The starting design is a 93-residue helical minibinder that lays its fourth helix across the helices and loops of its target, a bacterial scabin-related ADP-ribosyltransferase. Everything said here about structure and binding comes from computation, not experiment.

Target sequence: MYAYVWDSNGQVDVFGLEIITVYRFDTRSPDVIKSGGGFQAFKPGADVDLLDYAKHNTKSQFISTSYSLESARDFGRNYYNSEGYIYKIEIDDAKGIDVNKTLGADSPFPKENEFAVINRILNEDIKGTTHAKNITDVDNIKWNYY

Starting binder sequence: QYTEEDAYKILRDGFNFAIKKGKKKEFIQLVKDVFKEFGKDLTDILDDIEEDDDEQYAQIALHKSFLLVYRAVDGNAFMEVFAKEADEFIKEN

Predicted complex (target, then binder):
Amino acid sequence: MYAYVWDSNGQVDVFGLEIITVYRFDTRSPDVIKSGGGFQAFKPGADVDLLDYAKHNTKSQFISTSYSLESARDFGRNYYNSEGYIYKIEIDDAKGIDVNKTLGADSPFPKENEFAVINRILNEDIKGTTHAKNITDVDNIKWNYY
Amino acid sequence: QYTEEDAYKILRDGFNFAIKKGKKKEFIQLVKDVFKEFGKDLTDILDDIEEDDDEQYAQIALHKSFLLVYRAVDGNAFMEVFAKEADEFIKEN
């Protein structure tokens, strides 16, 4: 455990413990997601290459989220005509990978602003939801609390 | 001229039509054929998409692969061919 080794005298151990806010569009309703225990990766525990996942949406250990509410909204609009829900998620940044930071210039869809969560997002990580068609002003969202 | 937004709207509409009509295999074959016409062979990925029961997952995988090909070739020429083939597919089914 890399961060654990340094926790006694350093500040390095806090980098992997920051809670971040990320957003996910999903066509499934909050009742469906809650009943399933949150979001689950298609292949938990797999070791699929991040670039392969990013290029082709390869079934993997990754669950797609975005740092940007606007990116998640645009995803739902572009692929699903906003027929679905945006989920507001607060999660430890150690539970995923910043895709653009990791892939750099090789990141194939940088406008997604993706944080690829590993394995699962639990019900307790989900803090709010709204139907994507209710988003008319990204600065004034009325979240339904999960 | 076709934008990336035009490209995935045309693909989305064609794929959704194909699924509704039970013609997913035939639509994926159309995509393979157009890709090969422009020198791109993504058969392994497209076979995985064709075989997948999770239609939302398959939709995203297809769109990402399609846009990568669109970017790698003359996107307008590619879309002129694809849009025509997709329209004919819809009219014939």

Along binder helix 4, Gln56, Ile60 and His63 meet the target's Tyr80, Phe75 and Tyr79. Further on, Lys64 forms a salt bridge with target Glu112 and joins Leu67, Leu68 and Arg71 around target Phe109. Tyr8 and Arg12 reach from helix 1 to target Asn78 and Tyr79, while Ile45 and Ser65 contact target His56. Each step mutates the template, meaning the best design so far.

Per the model, the first step, Tyr8Asn/Ile45Pro/Tyr57Asp/Arg71Lys, probably lowers affinity. Pro45 still rests on target His56, but Asn8 and Lys71 lose their predecessors' hydrogen bonds and most of their packing. Asp57 gives up packing on target Lys59 for a main-chain hydrogen bond to target Asn57. The shorter side chains may simply cover too little surface.

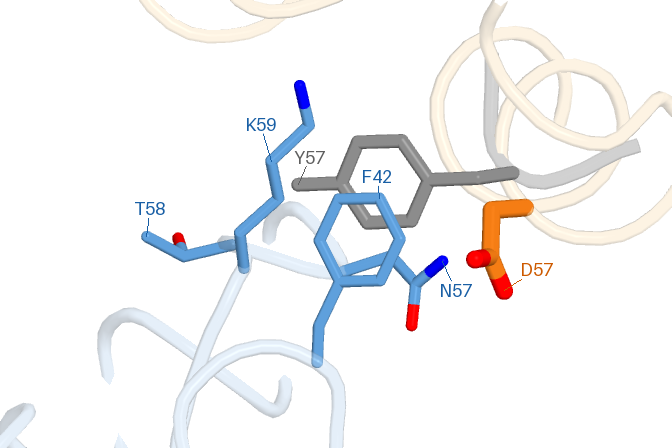
Tyr57Asp beside target Phe42, Asn57 and Lys59, with the old side chain gray, the new one orange and target residues blue. Only one of the repeated predictions is pictured each time, with dashes for its possible hydrogen bonds; only those that persist from model to model count as bonds in the text.

Following Ile45Ala/Ala61Ile, the binder is predicted to bind far less tightly, and it cannot be docked with confidence. In the template, Ile45 packs on target His56, and Ala61 grazes that histidine and its neighbor Asn57. Removing one contact or crowding the other could be responsible.

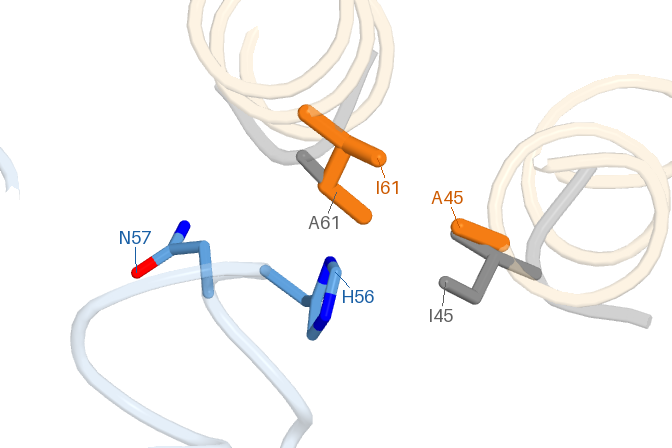
Ala61Ile and Ile45Ala near target His56 and Asn57.

Introduced together, Tyr57Phe/Ile60Asn/Lys64Arg are a predicted setback. Phe57 and Arg64 both touch more of the target, and the arginine keeps the salt bridge to target Glu112. Asn60 trades packing on target Asn57 and Phe75 for a hydrogen bond to target Tyr80. These contacts offer no clear reason for the decline.

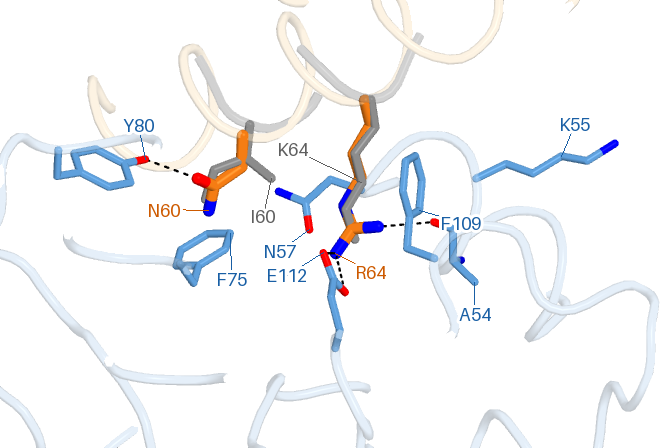
Lys64Arg and Ile60Asn among target Lys55, Phe75, Tyr80, Phe109 and Glu112.

With Tyr57Lys/His63Tyr/Leu67Tyr/Arg71Leu, the modelled complex seems much more loosely bound, with no reliable placement. The original residues pack on target Lys59, Tyr79 and Phe109. Lys57 would bring a positive charge near that lysine, and Leu71 cannot make arginine's hydrogen bond to the backbone of target Pro108, though either explanation is conjecture.

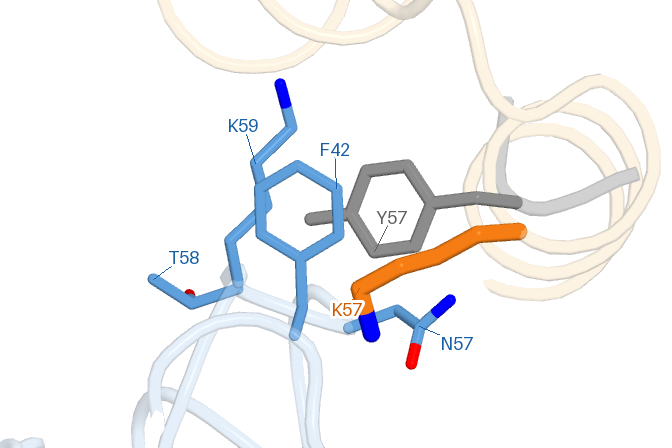
Tyr57Lys near target Phe42, Asn57 and Lys59.

Predicted binding strength for Ile60Thr/Glu85Lys is far higher than for the template, and this variant replaces it. Thr60 keeps isoleucine's packing on target Asn57 and Phe75 and adds side-chain and main-chain hydrogen bonds to target Tyr80. A methyl plus a hydroxyl plausibly suits this partly polar, aromatic site. Binder Arg12 also gains contacts with target Arg77, Tyr80 and Asn81. Lys85, in helix 5, makes no lasting contact, but an indirect contribution remains possible.

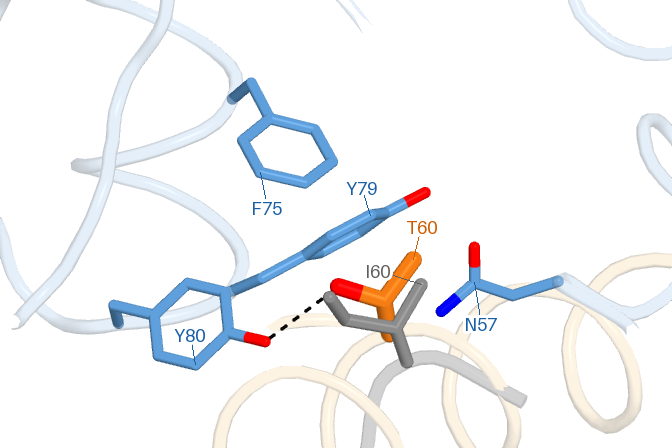
Ile60Thr with target Asn57, Phe75, Tyr79 and Tyr80.

Gln56Trp/Tyr57Leu is worth a look because it sharply impairs predicted binding. In the new template, Gln56 hydrogen-bonds to the backbone of target Phe25 and to both backbone and side chain of target Thr27. Trp56 packs broadly there but makes none of those bonds, suggesting that bulk cannot replace polar pairing. Meanwhile Leu57 loses tyrosine's packing on target Phe42 and Lys59, and binder Arg12 loses its backbone partners.

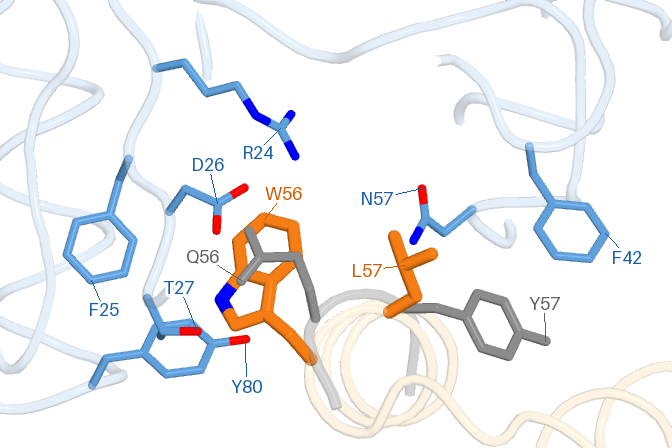
Gln56Trp and Tyr57Leu with target Phe25, Asp26, Thr27, Phe42, Asn57 and Tyr80.

According to the model, Asp13Glu/Leu67Met/Glu80Lys probably boosts affinity, so all three mutations enter the template. The contacts do little to explain it. Glu13 and Lys80 have no steady partner on the target, and Met67 only brushes target Phe109, where leucine packed on both that ring and Tyr79. Binder Lys64 does pick up contact with that tyrosine.

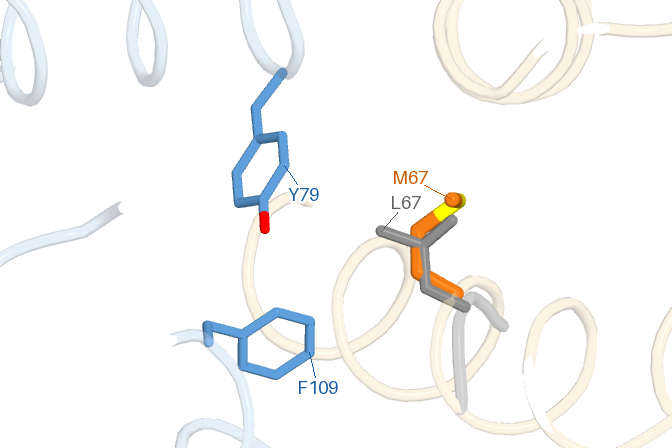
Leu67Met beside target Tyr79 and Phe109.

After Tyr8Ser/Asp54Trp/Gln56Asp, the binder is expected to bind less tightly. Ser8 exchanges packing on target Asn78 and Tyr79 for a hydrogen bond to the former's backbone. Trp54, in the loop before helix 4, packs on target Phe42 as aspartate did. Asp56 still bonds to the side chain of target Thr27, but loses the nearby backbone bonds and sits close to target Asp26, where repulsion is a likely cost.

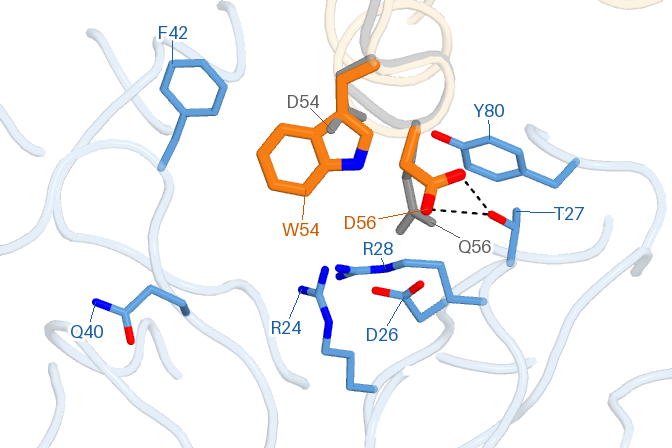
Gln56Asp and Asp54Trp with target Asp26, Thr27, Phe42 and Tyr80.

Gln59Arg/Ser65Asn is a neutral change for predicted binding, and the template stays. Arg59 packs on target Tyr80 as glutamine did. Asn65 keeps serine's hydrogen bond to target His56, adding packing and a bond to its backbone. Binder Lys64, however, lets go of target Ala54 and Lys55, so gains and losses may cancel.

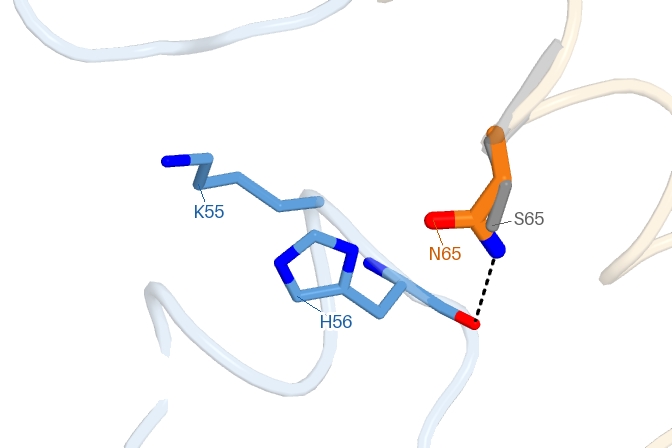
Ser65Asn beside target Lys55 and His56.

With Ile45Leu/Gln59His, the computed complex seems more loosely bound. Leu45 still packs on target His56, and His59 on target Tyr80. The partners are unchanged and leave the loss unexplained.

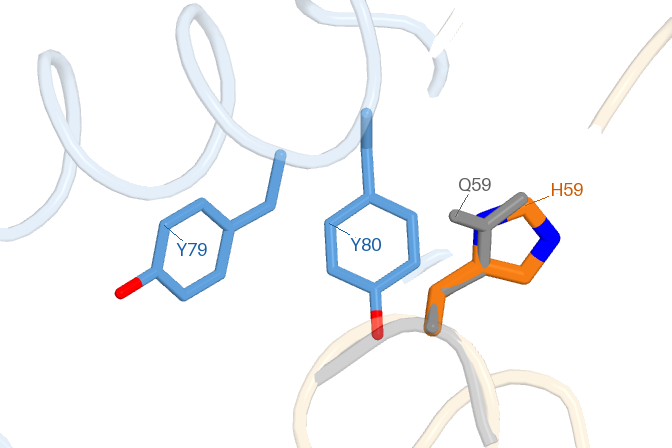
Gln59His beside target Tyr79 and Tyr80.

For Tyr8Gln/Arg12Phe/Thr60Phe/Lys64Val, computed binding strength is far below the template's, and the binder's position becomes uncertain. These side chains cannot reproduce Arg12's hydrogen bonds, Thr60's hydroxyl bond or Lys64's salt bridge. Phenylalanine may also be too large for position 60, but the four mutations cannot be separated.

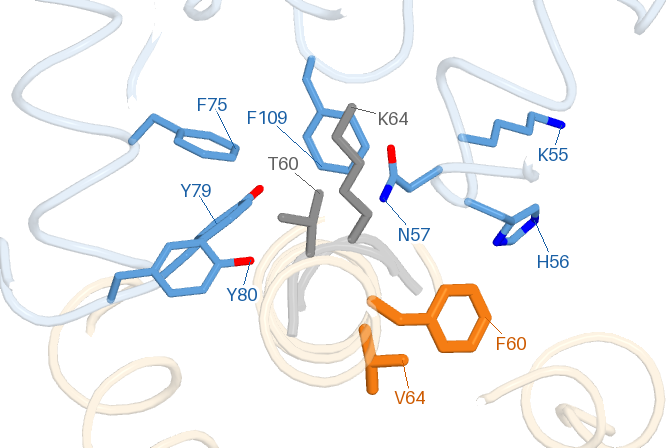
Lys64Val and Thr60Phe, laid onto the template's pose, among target Asn57, Phe75, Tyr79, Tyr80 and Phe109.

The next step, Tyr8Arg/Leu42Tyr/Ser65Asn/Ala72Lys, impairs predicted binding. Arg8 keeps target Tyr79 but loses Asn78. Tyr42, like leucine, hardly reaches target His56; Asn65 makes its extra contacts with that histidine, while binder Ile45 loses its own. Lys72 puts a positive charge near target Lys55 where alanine made no steady contact, which plausibly contributes.

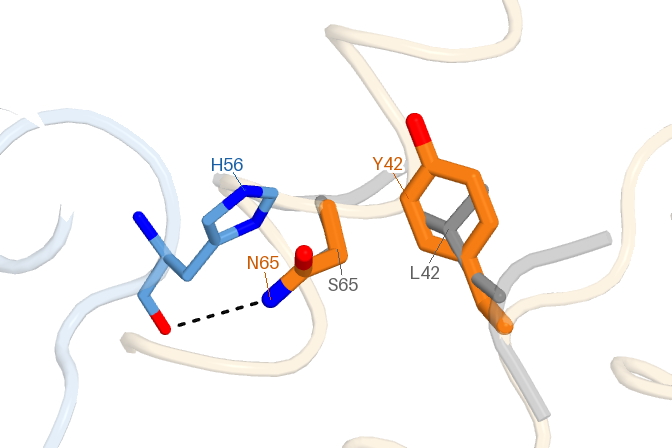
Ser65Asn and Leu42Tyr around target His56.

Per the model, Arg12Asn/His63Met probably leaves affinity about the same, and it is not kept. Met63 takes over histidine's packing on target Tyr79. Asn12 loses arginine's hydrogen bonds to the backbone of target Arg77 and Asn78, along with nearly all its packing. Either those contacts matter less than they appear to, or new bonds from binder Gln56 and Gln59 compensate.

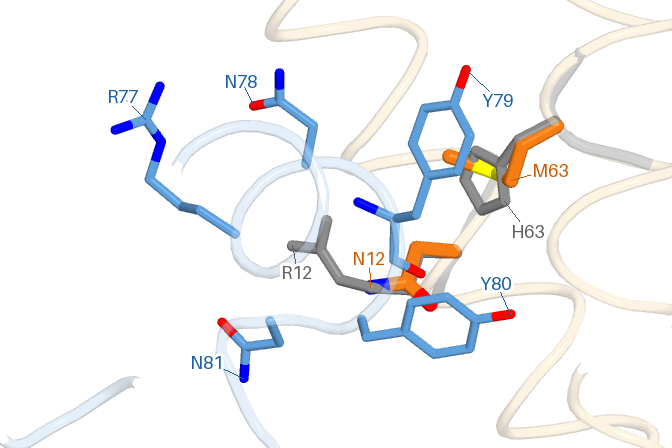
Arg12Asn and His63Met along target Arg77, Asn78, Tyr79, Tyr80 and Asn81.

Following Asn16Thr/Gln59Arg/Ser65Asn/Gly75Pro, the binder is predicted to bind more tightly, and this becomes the template. Arg59 and Asn65 contact target Tyr80 and His56 just as they did when that pair alone was neutral. The difference therefore seems to depend on Thr16, Pro75 or both, although neither holds a contact with the target. Proline might stiffen the binder at helix 5, but that is a guess.

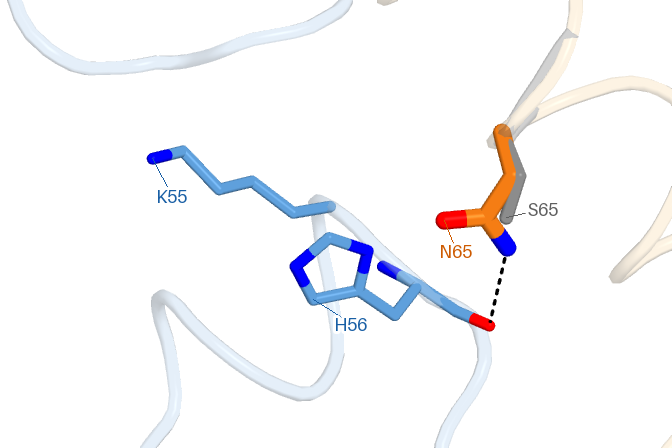
Ser65Asn next to target Lys55 and His56.

Introduced into this template, Arg59Gln/Thr60Ile is a large predicted setback. Both restore starting residues. Gln59 still packs on target Tyr80, and Ile60 packs on target Asn57, Phe75 and Tyr80, but threonine's hydrogen bonds and its contact with target Tyr79 are gone. Read alongside the large gain when Thr60 arrived, this points to position 60 as the likelier cause.

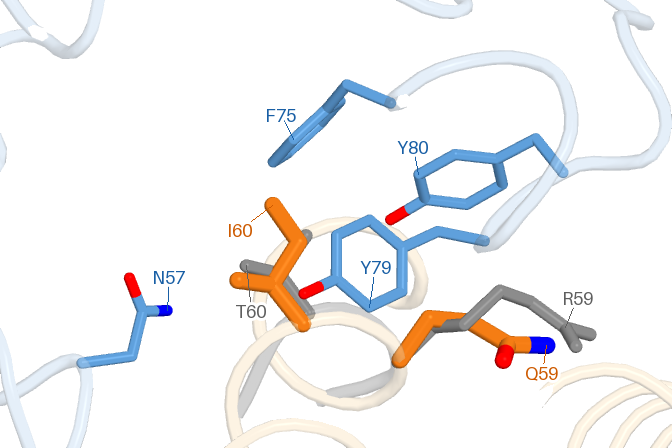
Thr60Ile and Arg59Gln with target Asn57, Phe75, Tyr79 and Tyr80.

With Thr60Asn/Lys64Met, the modelled complex seems about as tightly bound, so the template stands. Asn60 keeps a hydrogen bond to target Tyr80 while losing the packing on target Asn57, Phe75 and Tyr79. Met64 cannot pair with target Glu112, but it covers target Tyr79 and Phe109 and picks up Asn57. Packing may thus matter more than charge at position 64. Asparagine is tolerated at 60 here, though it belonged to a weaker variant earlier, so its value may depend on its neighbors.

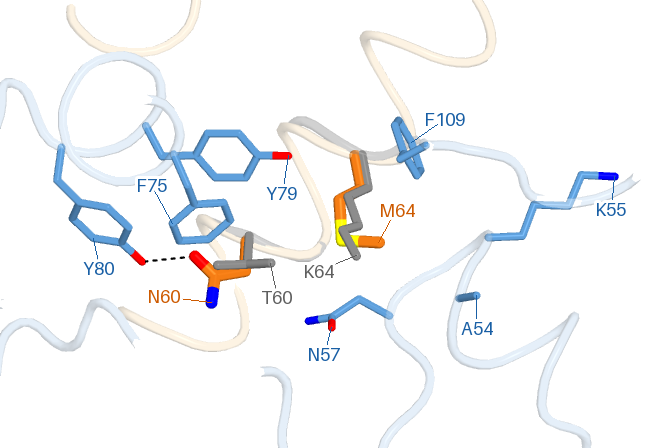
Lys64Met and Thr60Asn among target Asn57, Phe75, Tyr79, Tyr80 and Phe109.

The best design overall comes from the fourteenth step and carries Asp13Glu/Asn16Thr/Gln59Arg/Ile60Thr/Ser65Asn/Leu67Met/Gly75Pro/Glu80Lys/Glu85Lys. It is predicted to bind far better than the start, with a confidently modelled interface.

Final binder sequence: QYTEEDAYKILREGFTFAIKKGKKKEFIQLVKDVFKEFGKDLTDILDDIEEDDDEQYARTALHKNFMLVYRAVDPNAFMKVFAKKADEFIKEN

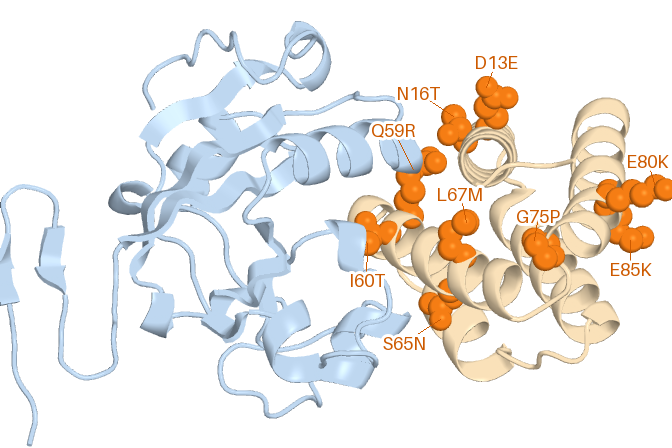
The whole final complex, with the target pale blue, the binder pale orange and side chains that differ from the start as orange spheres.

For this target, the predictions favor a helix that combines packing and hydrogen bonding around the target's Phe75, Tyr79 and Tyr80. The clearest preference is for a small polar side chain at binder position 60, with threonine best supported. Gln56 suits the polar groups of target Asp26 and Thr27. A long side chain at 64, together with Leu68 and Arg71, covers target Phe109, and the salt bridge to target Glu112 appears replaceable. At the edges, the favored designs keep Tyr8 and Tyr57, with Ile45 and either serine or asparagine at 65 against target His56. Positions 12 and 63 seem more forgiving.

The predictions argue against purely hydrophobic residues at 60, tryptophan or an acid at 56, extra bulk at 61, and new positive charge near the target's Lys55 or Lys59. Each warning comes from mutations made in combination and remains an inference. Extra contacts alone do not reliably raise predicted affinity, and positions away from the interface deserve attention too.